Biochemist: The target is the pilus assembly protein PilY from Pseudomonadaceae, or possibly one domain of it: MRIRLHLSLTALSLIFLSGLTHAATFEAVGTIDDVRLGQNLVVVEATTYALPNKTVINGTPAILQLKPGYLIGFSGAEASPHPIIESVYLYPDSVRRVEEGEQP

The starting antibody Fv, numbered sequentially along each chain, is: VH: QVQLQQSGPRLVRPSQTLSLTCAISGDSDSLRRFSWSWIRQSPSRGLEWLGRTSVGAGQRNDYAVSVKSRITVNPDTSRNQFTLQLNSVTPEDTALYYCARVGGFEGPFGIAFAYWGQGTLVTVSS VL: QSALTQPASVSGSPGQSITISCTGTSSDVVDFEPLSWYQQHPDKAPKVLLYEVSKRPSGVSSRFSGSKSGNTASLTISGLQAEDQADYHCSSRLRKGQYVFGGGTKLTVL

Predicted structure:
Amino acid sequence: MRIRLHLSLTALSLIFLSGLTHAATFEAVGTIDDVRLGQNLVVVEATTYALPNKTVINGTPAILQLKPGYLIGFSGAEASPHPIIESVYLYPDSVRRVEEGEQP
Amino acid sequence: QVQLQQSGPRLVRPSQTLSLTCAISGDSDSLRRFSWSWIRQSPSRGLEWLGRTSVGAGQRNDYAVSVKSRITVNPDTSRNQFTLQLNSVTPEDTALYYCARVGGFEGPFGIAFAYWGQGTLVTVSS
Amino acid sequence: QSALTQPASVSGSPGQSITISCTGTSSDVVDFEPLSWYQQHPDKAPKVLLYEVSKRPSGVSSRFSGSKSGNTASLTISGLQAEDQADYHCSSRLRKGQYVFGGGTKLTVL
């Protein structure tokens, strides 16, 4: 079972309107359409996100662990040209389904 | 503390457009986060998911196949609300309509319809 | 027909255990990991009972448990009580980002 440390949503959501410009935050769930390793990008349900190497799952860059068809929960900050993913949860049954579909 | 408040007419005539609004309030929530759905309930079909909007970095809408030719869900981020438009209604569209949020339940990635509007009973009748 | 099928009704006596099933038409269409269960009393909105098949929210009794085998998820209520008489719904995400509810199950406590 993978239990992830939760980010404090209240800390992220309280950055607005503090007198300095702060990026709005987002939180989403979606199925991965494509992973673009060389560009540090992932496409989730038709929206492109930046997924930098510093965003990890269990100490390894998350982008190295994702494939099309996986279901992820993720959060981060809005940015240009792409919103930046800062935290990822990978749903284990989606991994099993994709890996089983790739066998024989 | 998130609250979803629905508004809209309770009687709509056949062939008209049913329009409902869901306004979101609460200390830490905004329409730009999570997924926001319309769901209806009737004795003949039970709970029926109609469609959703998600407004992260770009708007995404998904609709149930049964209504996709007639439905639009529109987010309004400036008013922190979203609307349902269901065109060309018939008496079969009579139902209790709910808005609901998915996401952020029991942690940042919980997927459940955990926050519901109060419900609006819409009757389609001549 | 919904992509998720539930029995229309189940019944049990106080103290017994009962199980309500939620069966998907295909694992290629229904994504079972985000499957959730809802309890609905008359004139109330549904309340989350379980999410991610078997996870229990804060404040939900341990008498409620969930499991999955193949294309069928199950809600089990142990130690049945009168207040458990309600409608029960399952819901999950389809692979293309849509959601779906099962047809619902009326539980009668005898």

Where does it sit?

Structural biologist: All structures and outcomes here are computed, and none is measured. The heavy chain covers target strands around E27, V29, G73 and F74. The light chain meets target L71 and the helix bearing D93 and R97. Both reach target loop residue E45.

Biochemist: Heavy S28, in CDR-H1, makes no lasting contact. Can S28A be regarded as beneficial?

Structural biologist: No, it is predicted to be inconsequential, and alanine makes none either. The parent, meaning the best design so far, changes only when a variant improves on it.

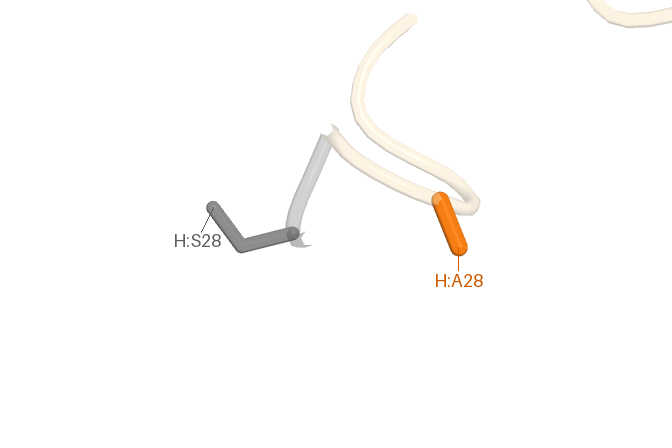
Heavy S28A is shown with the old side chain (gray) overlaid on the new (orange), and target residues, elsewhere blue, too distant to draw. Here and below, any dashes link polar atoms that lie close in one sampled model; the text goes by what most predictions agree on, which may be fewer bonds.

Biochemist: Heavy I111 touches target V29, light D28 has no steady partner, and light D31 meets target L71 and salt-bridges R97. In which direction does heavy I111L with light D28T and D31E push binding?

Structural biologist: Nowhere; predicted binding stays put. Leucine keeps target V29, threonine reaches E102, and glutamate keeps L71 but loses the bridge. Gains and losses may cancel.

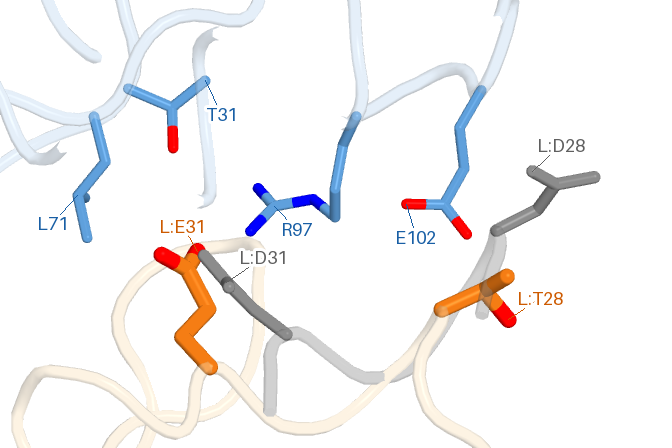
Light D31E and D28T are shown with target L71, R97 and E102.

Biochemist: Heavy R33 grazes target T25 and E27. In CDR-H2, heavy A57 rests on target P83, while heavy Q59 holds nothing. Is the R33K, A57G, Q59G variant a stronger binder?

Structural biologist: Yes, far stronger by prediction, and it becomes the parent. Heavy K33 lies against target E27, their backbones hydrogen-bonded. The heavy G57 backbone bonds to target Y49 and E78, while heavy G59 stays free. Glycine may let the loop settle closer, though no substitution can take sole credit.

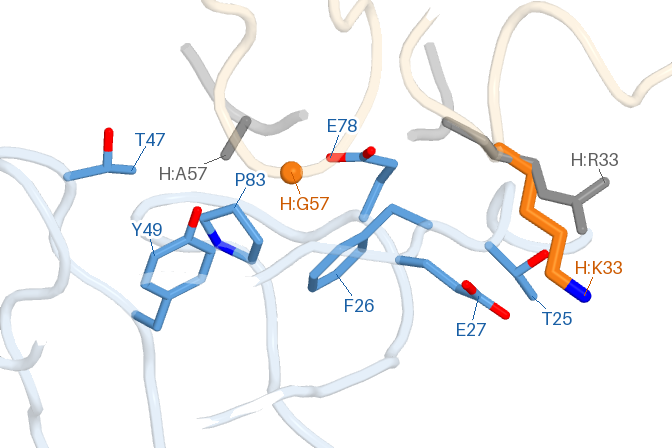
Heavy A57G and R33K are shown with target E27, Y49, E78 and P83.

Biochemist: Light F32, in CDR-L1, lacks a steady contact. Is F32L beneficial?

Structural biologist: No, it is modelled as inconsequential. Leucine only brushes target D93.

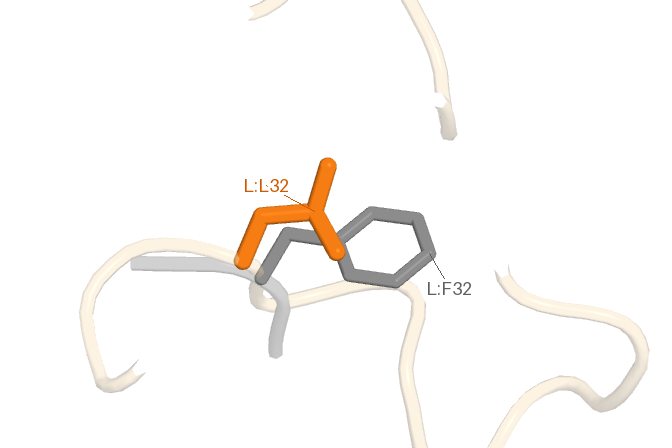
Light F32L is shown with no target residue near enough to draw.

Biochemist: Heavy G56 skims target F26 and E78, and heavy G57 bonds to target Y49 and E78. Heavy F105, in CDR-H3, bonds through its backbone to target E27 and touches G73, F74 and Y89. Which way do G56E, G57L and F105L push binding?

Structural biologist: Sharply downward, in the prediction. No reliable pose emerges, so crowding of CDR-H2 is only a guess.

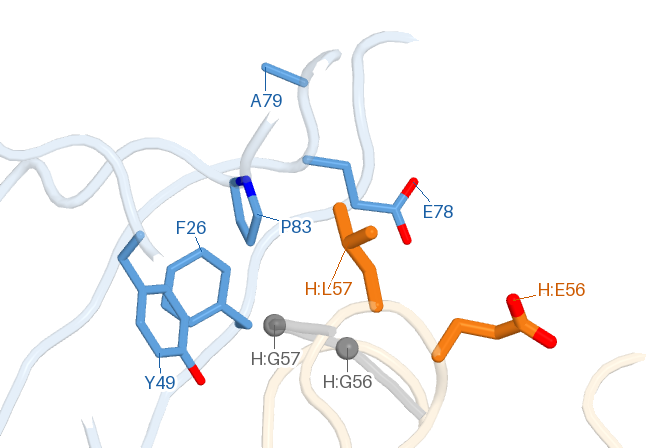
Heavy G57L and G56E are shown with target F26, Y49 and E78.

Biochemist: Beside heavy G57 and its backbone bonds, heavy G58 grazes target T47, E78 and P83. Light D31 pairs with target R97. Does heavy G57L and G58Q with light D31F make a stronger binder?

Structural biologist: No, a weaker one is predicted. Leucine lies against target F26 and Y49 without glycine's bonds, glutamine skims A79 and P83, and phenylalanine finds no partner. Lost polar contacts on either chain could be responsible.

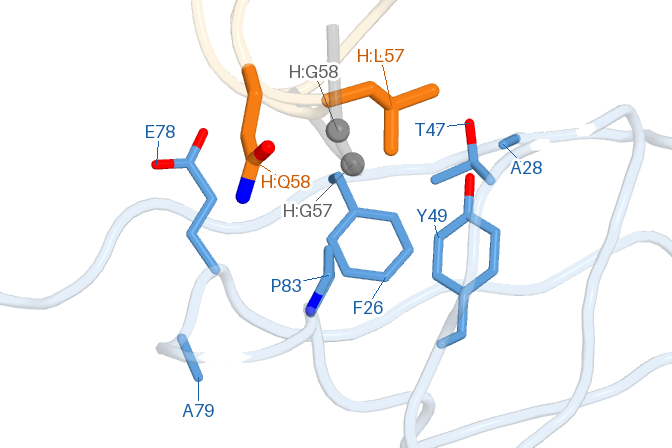
Heavy G57L and G58Q are shown with target F26, Y49, A79 and P83.

Biochemist: Heavy F105 contacts target E27, G73, F74 and Y89. Can F105N be considered beneficial?

Structural biologist: No, its computed effect is negligible. Asparagine loses those contacts, while heavy F109 picks up target S75. The ring appears dispensable.

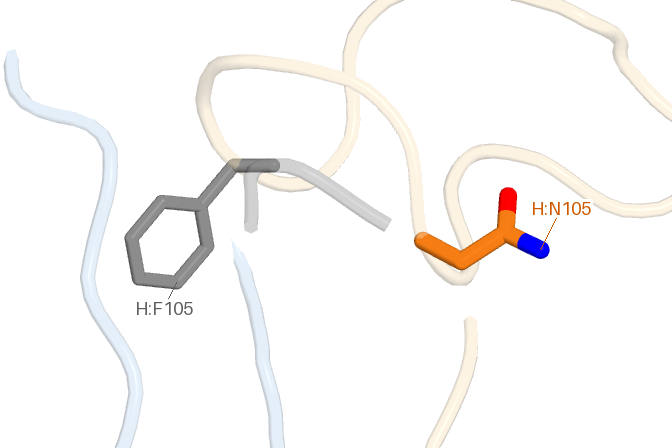
Heavy F105N is shown with the old binder overlaid on the new pose and no target residue within drawing range.

Biochemist: Light E33 lies along target Y91, P92 and D93, bonding to the D93 backbone despite their like charges. Where does E33F push binding?

Structural biologist: Nowhere, as modelled. Phenylalanine touches only target D93, so relief from repulsion may offset the lost contacts.

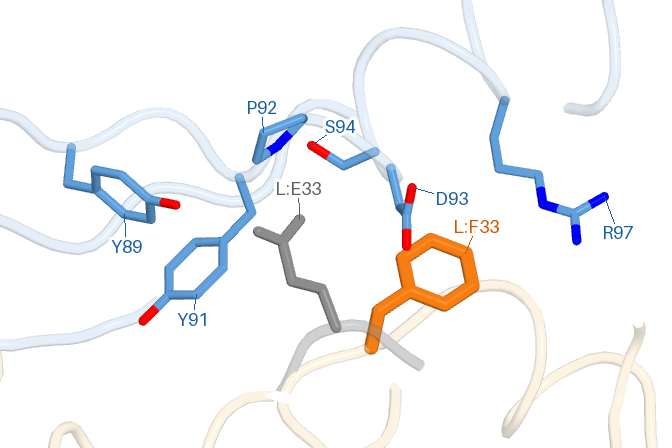
Light E33F is shown with target Y91, P92 and D93.

Biochemist: Light R93, in CDR-L3, touches target V29, bonds to its backbone and salt-bridges E45. Light D31 pairs with target R97, and heavy F105 covers the strands. Does light R93L and D31G with heavy F105L bind more strongly?

Structural biologist: No, it is expected to bind about as well. Both bridges go and heavy L105 disengages, but light L93 meets target V29 and L71, and light V30 also reaches that leucine. Nonpolar packing may compensate.

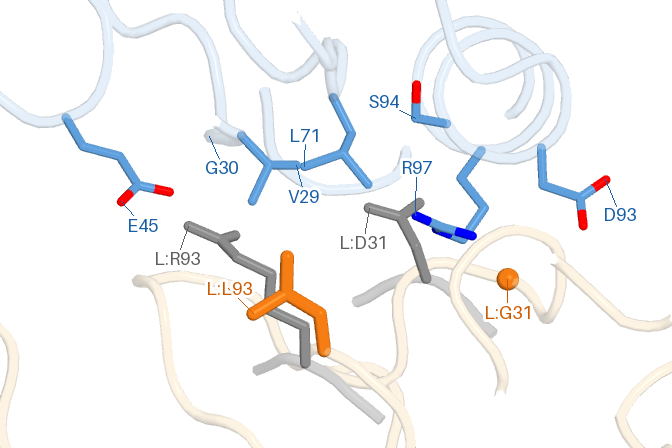
Light R93L and D31G are shown with target V29, E45, L71 and R97.

Biochemist: Heavy K33 lies against target E27, backbone bonded to backbone. Is K33D beneficial?

Structural biologist: No, it is predicted to be detrimental. Aspartate bonds to target T25 instead, and heavy R60 loses its bond to the target E45 backbone. Repulsion from target E27 is a plausible cause.

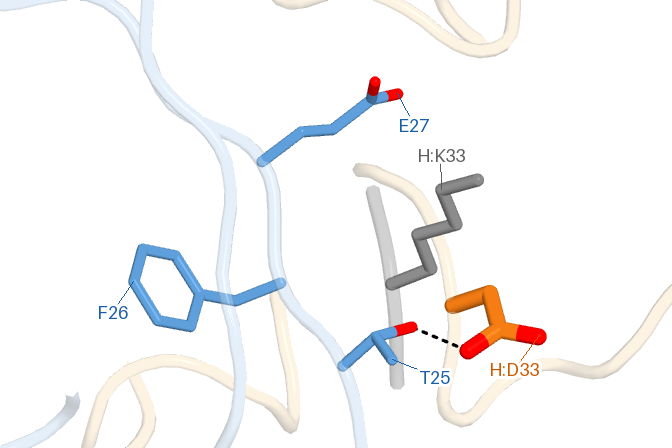
Heavy K33D is shown with target T25, F26 and E27.

Biochemist: Light R95 touches target P104 and sits near R97, another positive charge. In which direction does R95W push binding?

Structural biologist: Computed binding stays put. Tryptophan removes the repulsion but only grazes target T31 and R97, apparently gaining little.

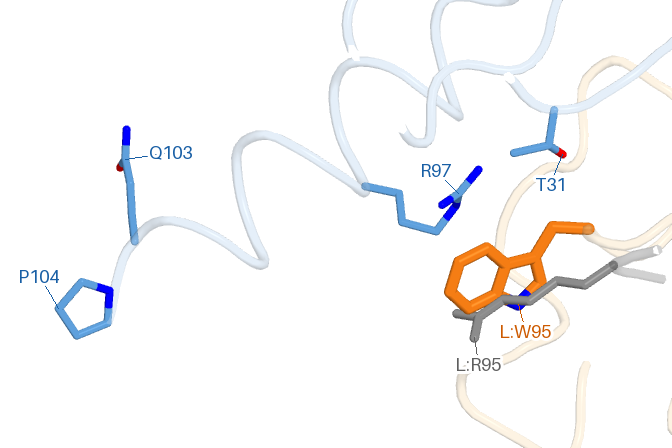
Light R95W is shown with target T31, R97 and P104.

Biochemist: Heavy G57 bonds to target Y49 and E78, light V30 touches target R97, and light E33 lies by target D93. Is heavy G57R with light V30Y and E33W a stronger binder?

Structural biologist: No, it is predicted to be far weaker. Added bulk may obstruct the fit, but the pose is too uncertain for contacts to explain it.

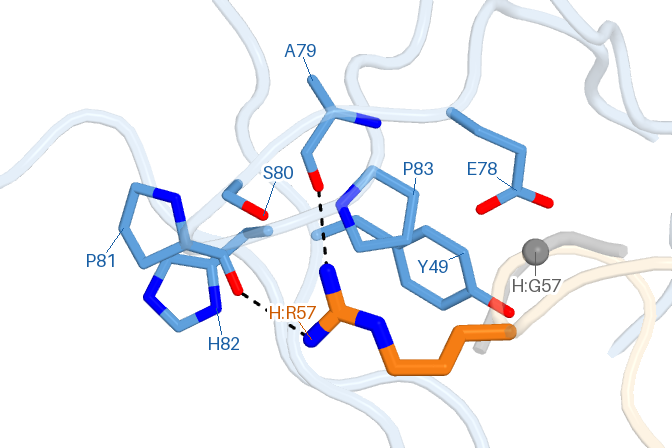
Heavy G57R is shown with target Y49, E78 and P83.

Biochemist: Heavy F34, in CDR-H1, rests on target E27. Can F34R be regarded as beneficial?

Structural biologist: No, it is inconsequential in the model. Arginine salt-bridges that glutamate, perhaps merely repaying the lost packing and the cost of shedding water.

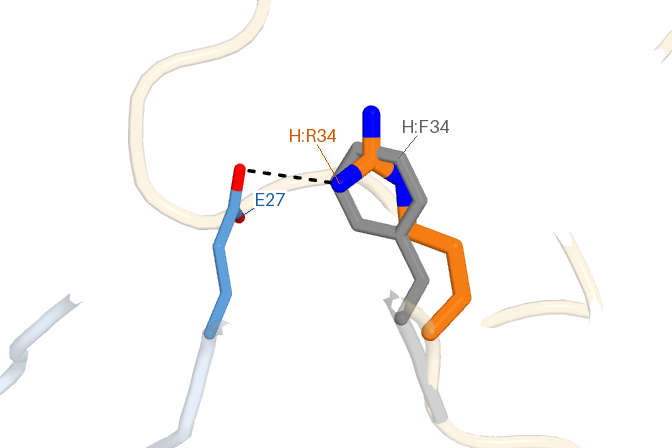
Heavy F34R is shown with target E27.

Biochemist: Heavy G57 offers target Y49 and E78 its backbone. Which way does G57W alone push binding?

Structural biologist: Downward, by prediction. Tryptophan contacts target F26, A28 and Y49 and bonds to the E27 backbone, yet glycine's bonds vanish, as does the bridge from heavy R60 to target E45. Close backbone approach seems worth more than added surface.

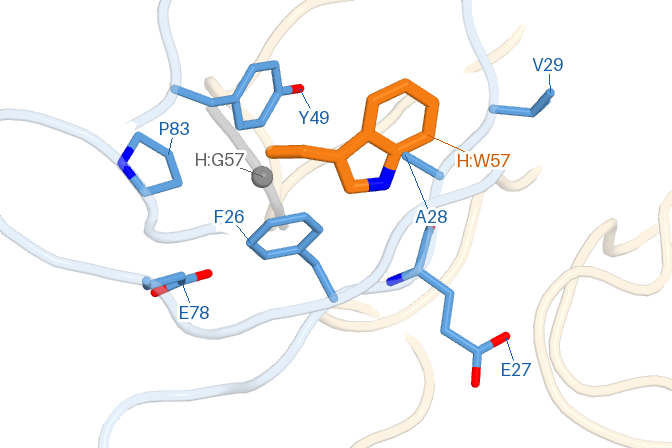
Heavy G57W is shown with target F26, E27, A28 and Y49.

Biochemist: Light R93 holds target V29 and salt-bridges E45. Is the R93Y variant a stronger binder?

Structural biologist: Yes, stronger as modelled, and it becomes the parent. Tyrosine packs against target V29 and L71 and hydrogen-bonds to E45, which also gains a bond from the light K96 backbone. Tyrosine probably suits both the nonpolar patch and its acidic edge, whereas leucine offers only packing.

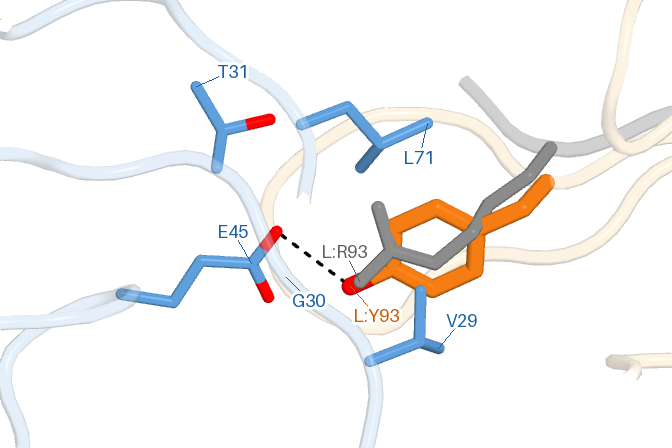
Light R93Y is shown with target V29, E45 and L71.

Biochemist: Light K96 now bonds to target E45, light V30 touches target R97, and heavy G57 retains its bonds. Is heavy G57N with light V30Y and K96N beneficial?

Structural biologist: No, the computed effect is detrimental. Both light positions keep their contacts. Heavy N57 touches target F26 and bonds to Y49 but loses E78. That is the likeliest cause, though the variant doesn't isolate it.

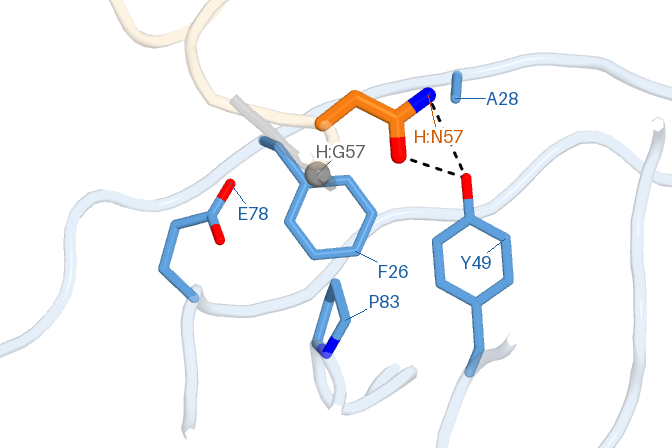
Heavy G57N is shown with target F26, Y49 and E78.

Biochemist: Heavy F109, in CDR-H3, covers target G73, F74, S75 and S87, its backbone bonding to Y91. In which direction does F109P push binding?

Structural biologist: Upward, by prediction, and it is kept. Proline retains target G73, F74 and the Y91 bond and reaches E27, while heavy P108 settles against target Y91. Proline may stiffen the loop in a fitting shape.

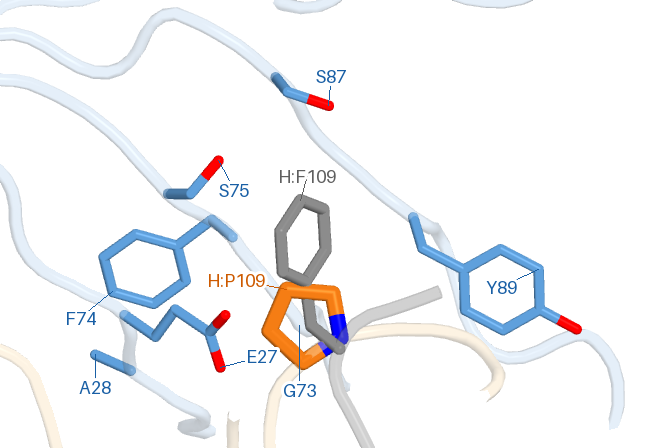
Heavy F109P is shown with target E27, G73 and F74.

Biochemist: Which design is best overall?

Structural biologist: The one carrying heavy R33K, A57G, Q59G and F109P with light R93Y, predicted to bind far better than the start: VH: QVQLQQSGPRLVRPSQTLSLTCAISGDSDSLRKFSWSWIRQSPSRGLEWLGRTSVGGGGRNDYAVSVKSRITVNPDTSRNQFTLQLNSVTPEDTALYYCARVGGFEGPPGIAFAYWGQGTLVTVSS VL: QSALTQPASVSGSPGQSITISCTGTSSDVVDFEPLSWYQQHPDKAPKVLLYEVSKRPSGVSSRFSGSKSGNTASLTISGLQAEDQADYHCSSYLRKGQYVFGGGTKLTVL

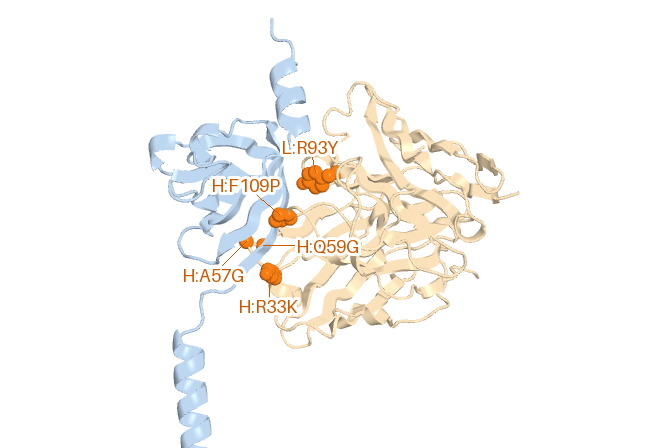
The final complex shows the target in pale blue, the binder in pale orange and the changed side chains as orange spheres.

Biochemist: What does this target want from a binder?

Structural biologist: The predictions favor close backbone contact: glycine at heavy 57 against target Y49 and E78, and lysine at heavy 33 alongside target E27. They favor proline at heavy 109 over target G73 and F74, and tyrosine at light 93, packing against target V29 and L71 while bonding to E45. Heavy 34 and 105 and light 33 and 95 tolerate the replacements tried singly, without gain. The predictions argue against an acid at heavy 33 and against larger residues at heavy 57, even ones that add contacts.